Changes to an antibody Fv against a putative death-on-curing protein

The target is a putative death-on-curing protein from Bacillales: MVYYLTAEEIIFLHYTIMEMYDDAEQAGIKFPDKFAWMLERPKTKLFGEEQFPSIIEKACCYYHSIATGHIFHNGNKRTALAVFVTFLDLNGYELTMTNKEAEDFTVYLAEDAKFRGNDCIQHLVRELKDYIRPIQKQKE

The starting Fv, numbered sequentially along each chain, is: VH: EVQLEQSGAELMKPGASVKISCKATGYSITDYAIEWIKQRPGHSLEWIGEIDLEFNIIYYNEKVKGKVTFTADASSNTAYMQLSSLTSEDSAVYYCARMNRKDFYWGQGTTLTVSS VL: DIELTQSPATLSVTPGDSVSLSCRASQSVSNSLHWYQQKSHESPRLLIKYASTLVSGIPSRFSGSGSGTDFTLSINSVETEDFGVYFCQQSYLDPWTFGGGTKLDIK

Here is the predicted structure of the unmutated complex.
Amino acid sequence: MVYYLTAEEIIFLHYTIMEMYDDAEQAGIKFPDKFAWMLERPKTKLFGEEQFPSIIEKACCYYHSIATGHIFHNGNKRTALAVFVTFLDLNGYELTMTNKEAEDFTVYLAEDAKFRGNDCIQHLVRELKDYIRPIQKQKE
Amino acid sequence: EVQLEQSGAELMKPGASVKISCKATGYSITDYAIEWIKQRPGHSLEWIGEIDLEFNIIYYNEKVKGKVTFTADASSNTAYMQLSSLTSEDSAVYYCARMNRKDFYWGQGTTLTVSS
Amino acid sequence: DIELTQSPATLSVTPGDSVSLSCRASQSVSNSLHWYQQKSHESPRLLIKYASTLVSGIPSRFSGSGSGTDFTLSINSVETEDFGVYFCQQSYLDPWTFGGGTKLDIK
């Protein structure tokens, strides 16, 4: 069972991130239609078939939509990474990148042409899965 | 030591189906994706697709959708590729491979001959 | 699909010669380009990964260079066991694609 993020949860993450970086005055949704699309993208079905059935594919939908969609007035890259990591964690996965690596990858995602085509989520998944692992329960 | 051991050569008639196996030793196939590659004489190598049991992902090259099905059996540590509705264009050597950022391992290849 | 064009198609050399093989991509693949050697009736053998990283166990006479669209495999002082076909492969975008190969022949 997949835990999808709600609009309220994503907005909370966005404002929290913007406050942490002293950018709260630049916070807020710029394009409400793109925000709505981002919420529904991970649930996309064609002819009754999920287009993004795995947790990683769904996480990459959030990550890609926010990093590239200019959904917020500012802080799109930081918000994208926060939402991505939070969705993975809530669904039993963790990102193994350092903070620096993750920040650099987010810029790469936002800027590189490879992520603008029809198969952009597949390309993103295949690059990121070496850096994602199941959360292991602690053993004594 | 990581090894990928493929099933033996196949001689098939047009219209039939065939299933090629790829048995991994030295690691669990639930930890790394398996890629499938086709090599026809006189043609470039062609990536067929990927099965990834760690993340429950299957990707196919668009050119082979409907022709190829990937499966795997974790208990035998074996991946499979099934080819359906065989034609002479399917005659090739087929490789399984494990290709991540750190390491690349190739199976020995399985020769498929489809004779009219 | 990203097309990889290898040149020359064939090289005929004497053992001891040094050679350079070219692989050109139809668009940037960053450093996600790999070099293989394939001998008759064998699976491909990885020589160089990510443009310039020599694979463990591969002789140091092999080296790779380039980024973006232009890549080179160099073999310093070719030995008789080096004859075969050399392929480049990109892993930047799906579908992963391979070059048509360069055959290295004995003169």
């Amino acid at each position: 069972m997949v835990y999808y993020l709600t609009a309220e949860e994503i907005i909370f993450l966005h404002y929290t991130i913007m406050e942490m970086y002293d950018d709260a005055e630049q916070a807020g949704i710029k394009f409400p239609d793109k925000f709505a699309w981002m919420l529904e993208r991970p649930k996309t079905k064609l002819f009754g078939e999920e287009q993004f059935p795995s947790i990683i594919e769904k996480a990459c939908c959030y990550y890609h939509s926010i990093a590239t969609g200019h959904i917020f007035h500012n802080g799109n890259k930081r918000t994208a990474l926060a939402v991505f990591v939070t969705f993975l964690d809530l669904n039993g996965y963790e990102l193994t990148m350092t903070n620096k690596e993750a920040e650099d990858f987010t810029v790469y995602l936002a800027e590189d042409a490879k992520f603008r085509g029809n198969d952009c989520i597949q390309h993103l998944v295949r690059e990121l899965k070496d850096y994602i692992r199941p959360i292991q329960k602690q053993k004594e | 030591e990581v090894q990928l051991e493929q099933s033996g050569a196949e001689l098939m008639k047009p219209g039939a189906s065939v299933k090629i196996s790829c048995k991994a030793t030295g690691y669990s196939i639930t930890d790394y994706a398996i890629e499938w590659i086709k090599q026809r004489p006189g043609h470039s190598l062609e990536w067929i697709g990927e099965i990834d049991l760690e993340f429950n992902i299957i990707y196919y090259n668009e050119k082979v959708k409907g022709k190829v099905t990937f499966t795997a059996d974790a208990s035998s540590n074996t991946a499979y590729m099934q080819l359906s509705s065989l034609t002479s264009e399917d005659s090739a050597v087929y490789y399984c491979a494990r290709m991540n950022r750190k390491d690349f391992y190739w199976g020995q290849g399985t020769t498929l001959t489809v004779s009219s | 699909d990203i097309e990889l064009t290898q040149s020359p198609a064939t090289l005929s050399v004497t053992p001891g010669d040094s050679v350079s093989l070219s692989c050109r991509a139809s668009q940037s693949v960053s450093n996600s380009l790999h070099w293989y050697q394939q001998k008759s009736h064998e699976s491909p053998r990885l020589l160089i990964k990510y443009a310039s990283t020599l694979v463990s166990g591969i002789p140091s006479r092999f080296s790779g260079s380039g980024s973006g669209t232009d890549f080179t495999l160099s073999i310093n002082s070719v030995e008789t066991e080096d004859f075969g076909v050399y392929f480049c492969q990109q892993s930047y975008l799906d579908p992963w694609t391979f070059g048509g190969g360069t055959k290295l022949d004995i003169k």

All structures here, and all judgments of whether a change strengthens, weakens or maintains binding, are computed rather than measured.

The first variant is heavy N56Q + light Y92M + light W96D. Heavy N56 has no consistent partner, while in CDR-L3, Y92 hydrogen-bonds to target D112 and K114, and W96 lies against target R126. For this combination, predicted binding is far lower. The Fv cannot be placed reliably on the target. Losing the light-chain contacts may be responsible, but the three changes cannot be separated.

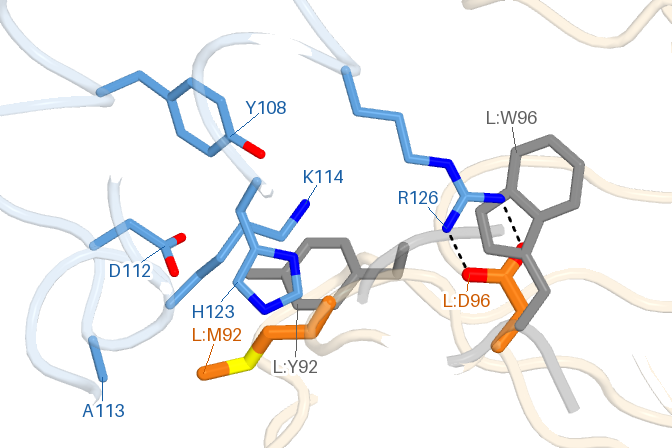
Light Y92M + W96D near target D112, K114 and R126, with old side chains gray, new ones orange and target residues blue. Dashes in these pictures mark polar contacts in a single prediction; the description keeps to bonds found in a majority of the models.

Light D94Y replaces an aspartate that hydrogen-bonds to target Q122 and H123 and forms a salt bridge with target R126. The Fv bearing it is predicted to stick far worse than the running best, still the starting design. No dependable complex emerges. Tyrosine removes the charge and probably crowds a closely fitted polar site.

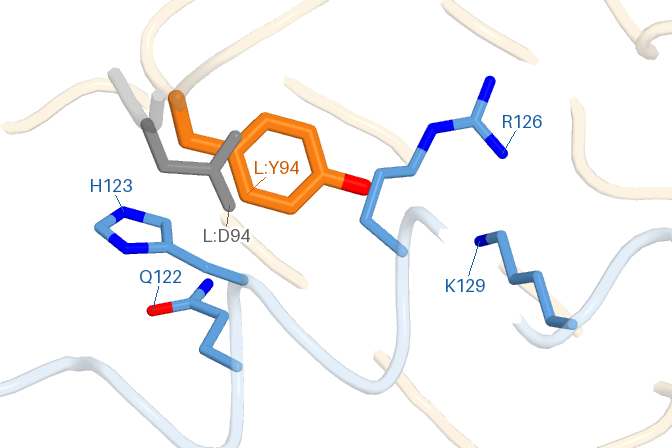
Light D94Y with target Q122, H123, R126 and K129.

Light D94E keeps the charge facing target R126 and lengthens the side chain by one methylene. In the prediction, this hinders binding, though less than tyrosine does. The placement is again uncertain, but the two results suggest that both the charge and the short reach of aspartate matter.

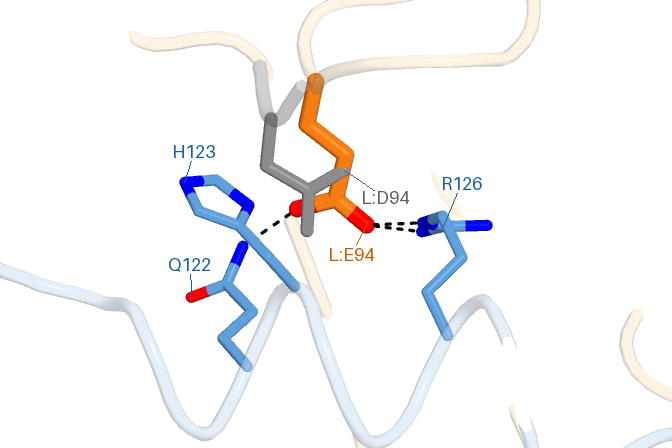
Light D94E beside target Q122, H123 and R126.

Next is heavy D52N + E54N + N100T. In CDR-H2, D52 forms a salt bridge with target K129 and E54 grazes target Y93, I132 and P134; in CDR-H3, N100 just reaches target D130. For modelled binding, the set is highly beneficial, and it becomes the running best. Heavy N54 hydrogen-bonds to the backbone of target I132, and heavy T100 rests against target D130. Heavy N52 gives up the salt bridge to target K129, but heavy E35 gains one, and heavy I57 meets target S54. Shedding two negative charges may let the loop settle more closely, although no single change can take the credit.

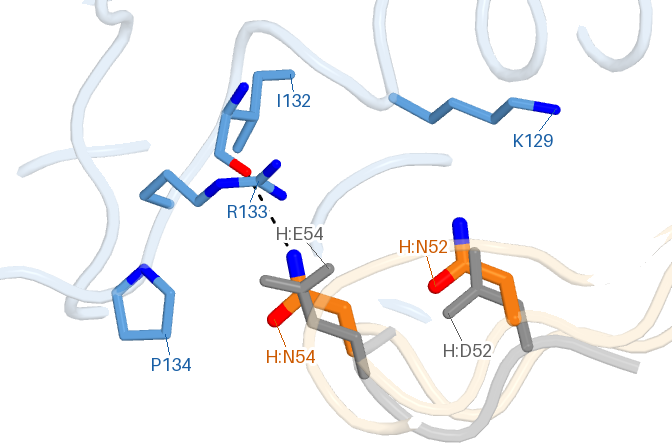
Heavy D52N + E54N with target K129, I132, R133 and P134.

Heavy F55Y + light Y92W enlarges two aromatics. Heavy F55 sits among target I56, Y93, K129 and I132, and light Y92 holds target D112 and K114. For this pair, computed binding is far lower, and no trustworthy complex results. A hydroxyl may be unwelcome in the largely nonpolar patch, or the indole may fail to reproduce the tyrosine's hydrogen bonding.

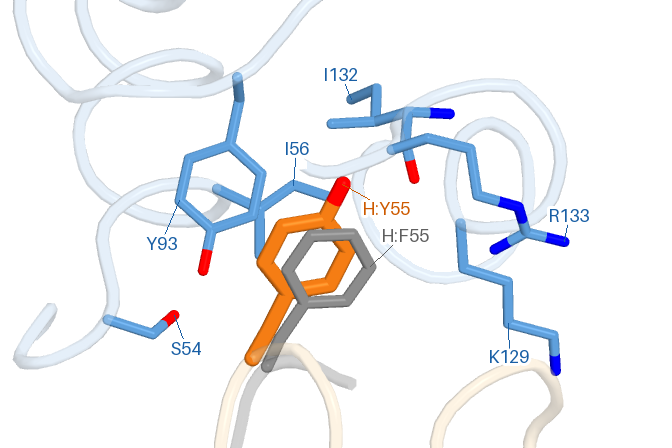
Heavy F55Y, overlaid on the earlier design's pose, with target I56, Y93, K129 and I132.

Heavy A33V + N54S + F55I alters a CDR-H1 alanine touching target K129, the asparagine bonded to target I132, and the same phenylalanine. This Fv is expected to stick worse than the running best. Heavy V33 keeps its contact, but S54 loses the hydrogen bond and I55 retains only target I56 and Y93. Target K129 also loses its salt bridge to heavy E50, while gaining a backbone hydrogen bond with heavy M99. Serine may be too short, and isoleucine may branch too near the backbone to cover the patch.

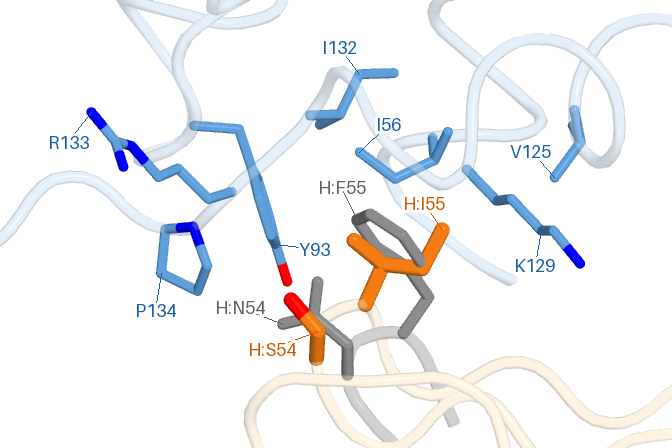
Heavy N54S + F55I with target I56, Y93, K129, I132 and R133.

Heavy F55D + light S30N + light Y92I changes the ring in the nonpolar patch, a CDR-L1 serine with no regular partner, and the tyrosine on target D112 and K114. Together they are predicted to hinder binding severely, leaving the geometry unresolved. Burying a carboxylate is usually costly, and isoleucine has no side-chain hydrogen bond to offer, so either could contribute.

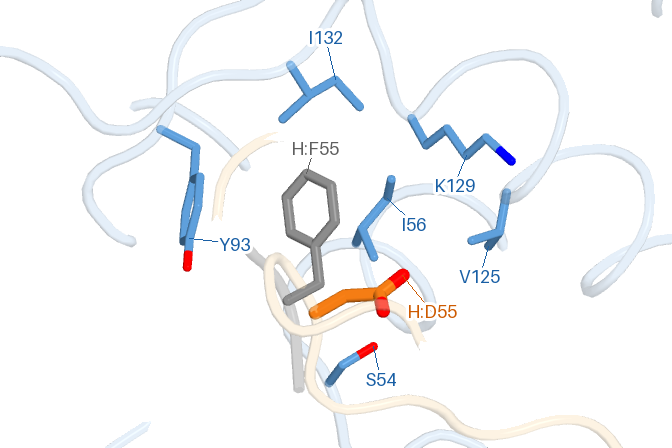
Heavy F55D, superposed on the earlier design's pose, among target I56, Y93, K129 and I132.

Heavy R101K swaps a CDR-H3 arginine that leans on target Y131. For predicted binding, the change is about neutral, and the running best keeps arginine. Lysine preserves that contact and adds a salt bridge to target E127. Either long, basic side chain seems to serve.

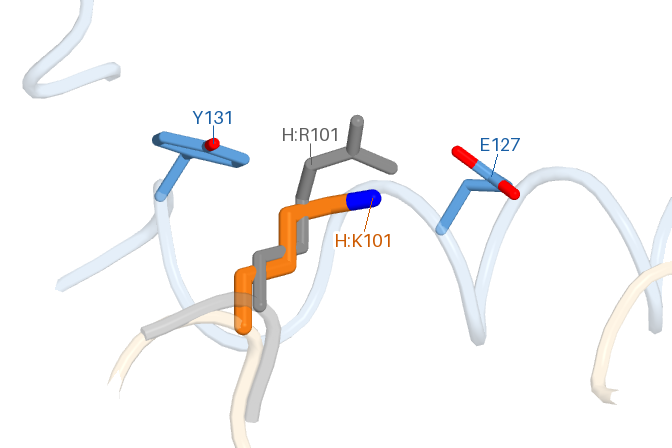
Heavy R101K with target E127 and Y131.

Heavy F55L + light W96E replaces the phenylalanine in the patch around target I56 and the tryptophan against target R126. For this pair, computed binding is higher, and both changes are carried forward. Leucine keeps the contacts with target I56, Y93, K129 and I132, while glutamate forms a salt bridge with target R126. Heavy Y59 gains a hydrogen bond to target E57 and heavy R101 a salt bridge to target E127, though heavy E50 and I57 lose some packing. The new charge pairing is a plausible cause, but neither change is tested alone. The earlier aspartate at light 96 is shorter and comes with different companions, so the two results need not conflict.

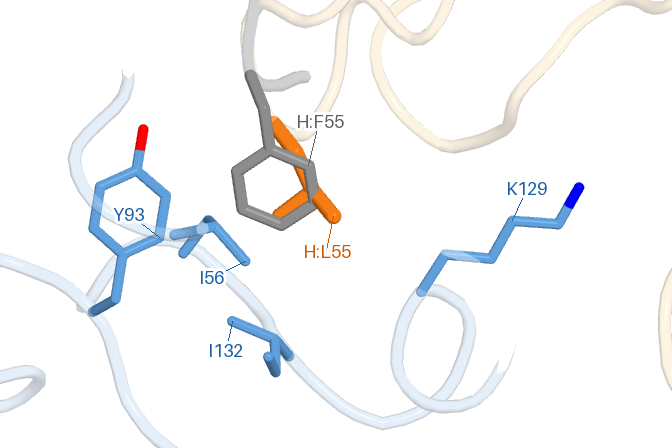
Heavy F55L among target I56, Y93, K129 and I132.

Heavy I57Q changes a CDR-H2 residue resting on target S54. The Fv bearing it is modelled as sticking worse than the running best. Glutamine only brushes target V125. Heavy Y32 and A33 gain contacts with target D130, but target R126 loses its salt bridge to heavy E35 and its packing with heavy W47 and E50. The polar side chain may shift how the heavy chain sits.

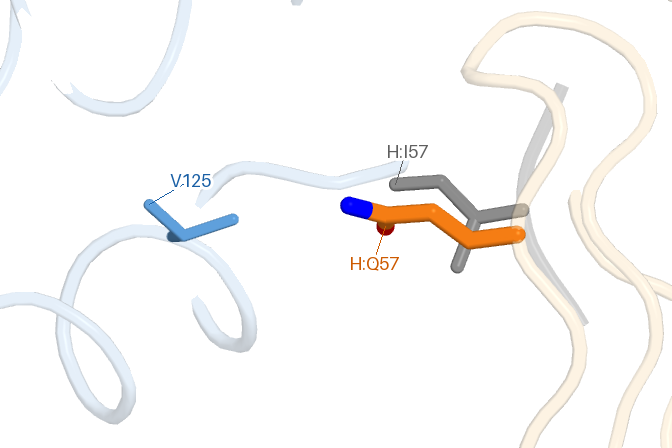
Heavy I57Q near target V125, with the old binder overlaid on the new pose.

Heavy I57V trims one carbon from the same isoleucine against target S54. In the prediction, this helps binding, and valine joins the running best. It only skims that serine, so the contacts do not explain the gain. Perhaps a smaller branched, nonpolar residue supports the loop with less crowding.

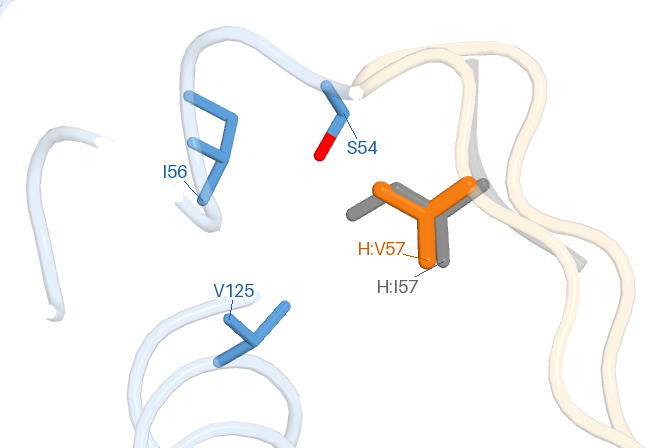
Heavy I57V with target S54, I56 and V125.

The next variant is heavy N54G + heavy Y59F + light L93F. Heavy N54 bonds to the backbone of target I132; heavy Y59 bonds to target E57 and lies along Q122, V125 and R126; light L93 contacts target K114 and H123. For computed binding, the set is strongly detrimental. Both hydrogen bonds disappear, though heavy F59 keeps its packing, and light F93 merely grazes target K114. Backbone hydrogen bonds with target D130 and R133 also go, while light D94 gains a bond to target H123. The losses probably add up.

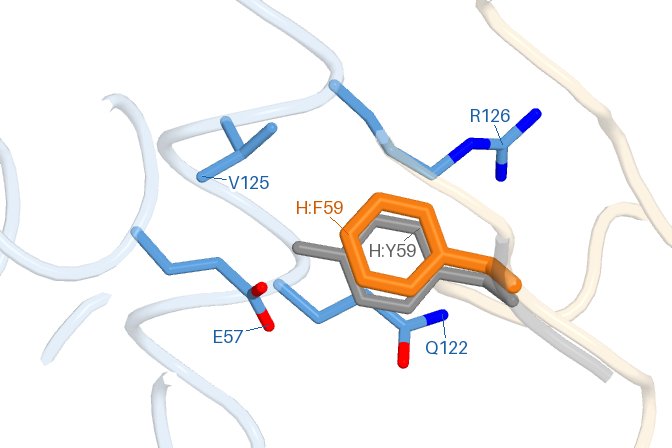
Heavy Y59F with target E57, Q122, V125 and R126.

Heavy D31Y + T100R changes a CDR-H1 aspartate whose backbone bonds to target R133, and the threonine against target D130. For this pair, predicted binding is far lower, with no reliable placement. Arginine may be too bulky and too positive near target R126 and K129, though the tyrosine could share the blame.

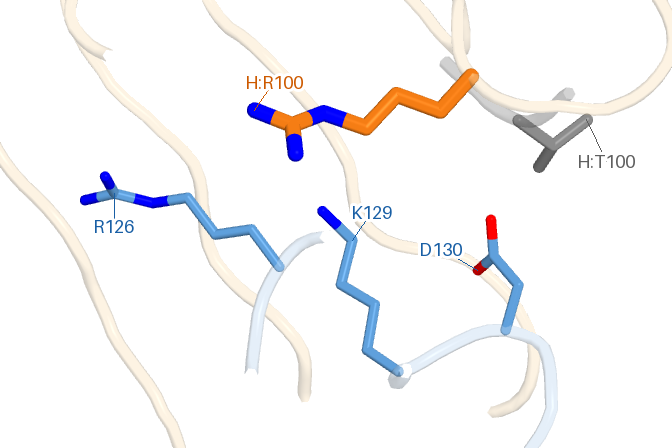
Heavy T100R near target R126, K129 and D130.

Heavy V57N puts an amide where valine lightly touches target S54. This Fv is expected to stick far worse than the running best. Asparagine finds no lasting partner, target R126 loses heavy E35 and W47, and heavy L55 leaves target Y93. As with glutamine, a polar residue here seems to unsettle the surrounding interface.

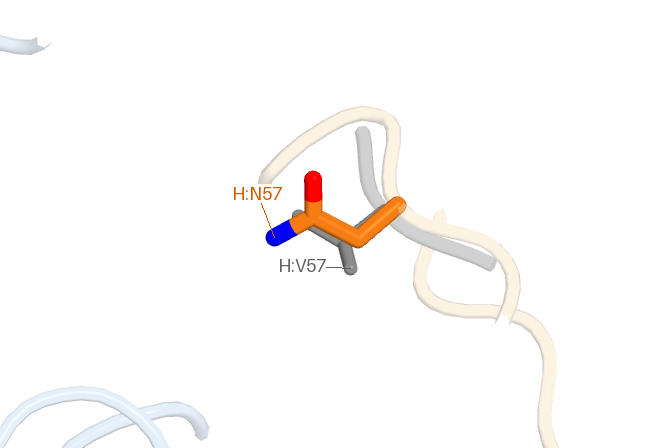
Heavy V57N, with the old binder overlaid on the new pose and no target residue near enough to draw.

The best design overall, predicted to bind far better than the start, carries heavy D52N + E54N + F55L + I57V + N100T and light W96E: VH: EVQLEQSGAELMKPGASVKISCKATGYSITDYAIEWIKQRPGHSLEWIGEINLNLNVIYYNEKVKGKVTFTADASSNTAYMQLSSLTSEDSAVYYCARMTRKDFYWGQGTTLTVSS VL: DIELTQSPATLSVTPGDSVSLSCRASQSVSNSLHWYQQKSHESPRLLIKYASTLVSGIPSRFSGSGSGTDFTLSINSVETEDFGVYFCQQSYLDPETFGGGTKLDIK

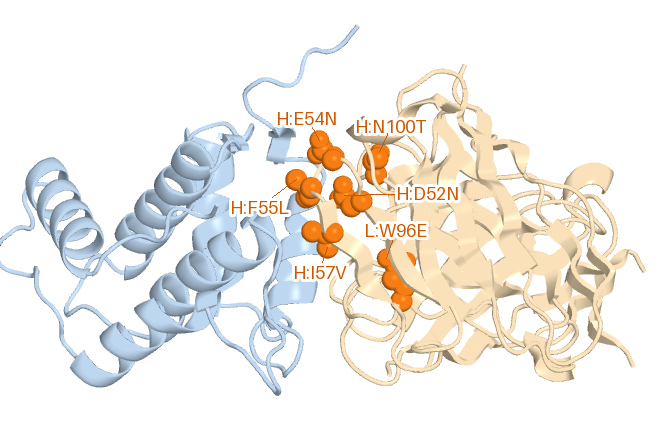
The final complex, with the target pale blue, the binder pale orange and side chains that differ from the start as orange spheres.

The predictions favor a binder that surrounds target R126 with carboxylates: heavy E35 and E50, which also pair with target K129, and light D94 and E96. They favor a nonpolar residue such as leucine at heavy 55 for the patch around target I56, Y93 and I132, and a small, branched valine at heavy 57. The preferred designs have neutral asparagines at heavy 52 and 54, the latter reaching the target backbone, and a compact threonine at heavy 100. They keep hydrogen-bonding tyrosines at heavy 59 and light 92 and leucine at light 93, while heavy 101 accepts arginine or lysine.

The clearest things to avoid, for predicted binding, are a larger side chain at light 94 and an amide at heavy 57. On the weaker evidence of combined changes, the predictions also disfavor polar groups at heavy 55, arginine at heavy 100 and replacing either tyrosine.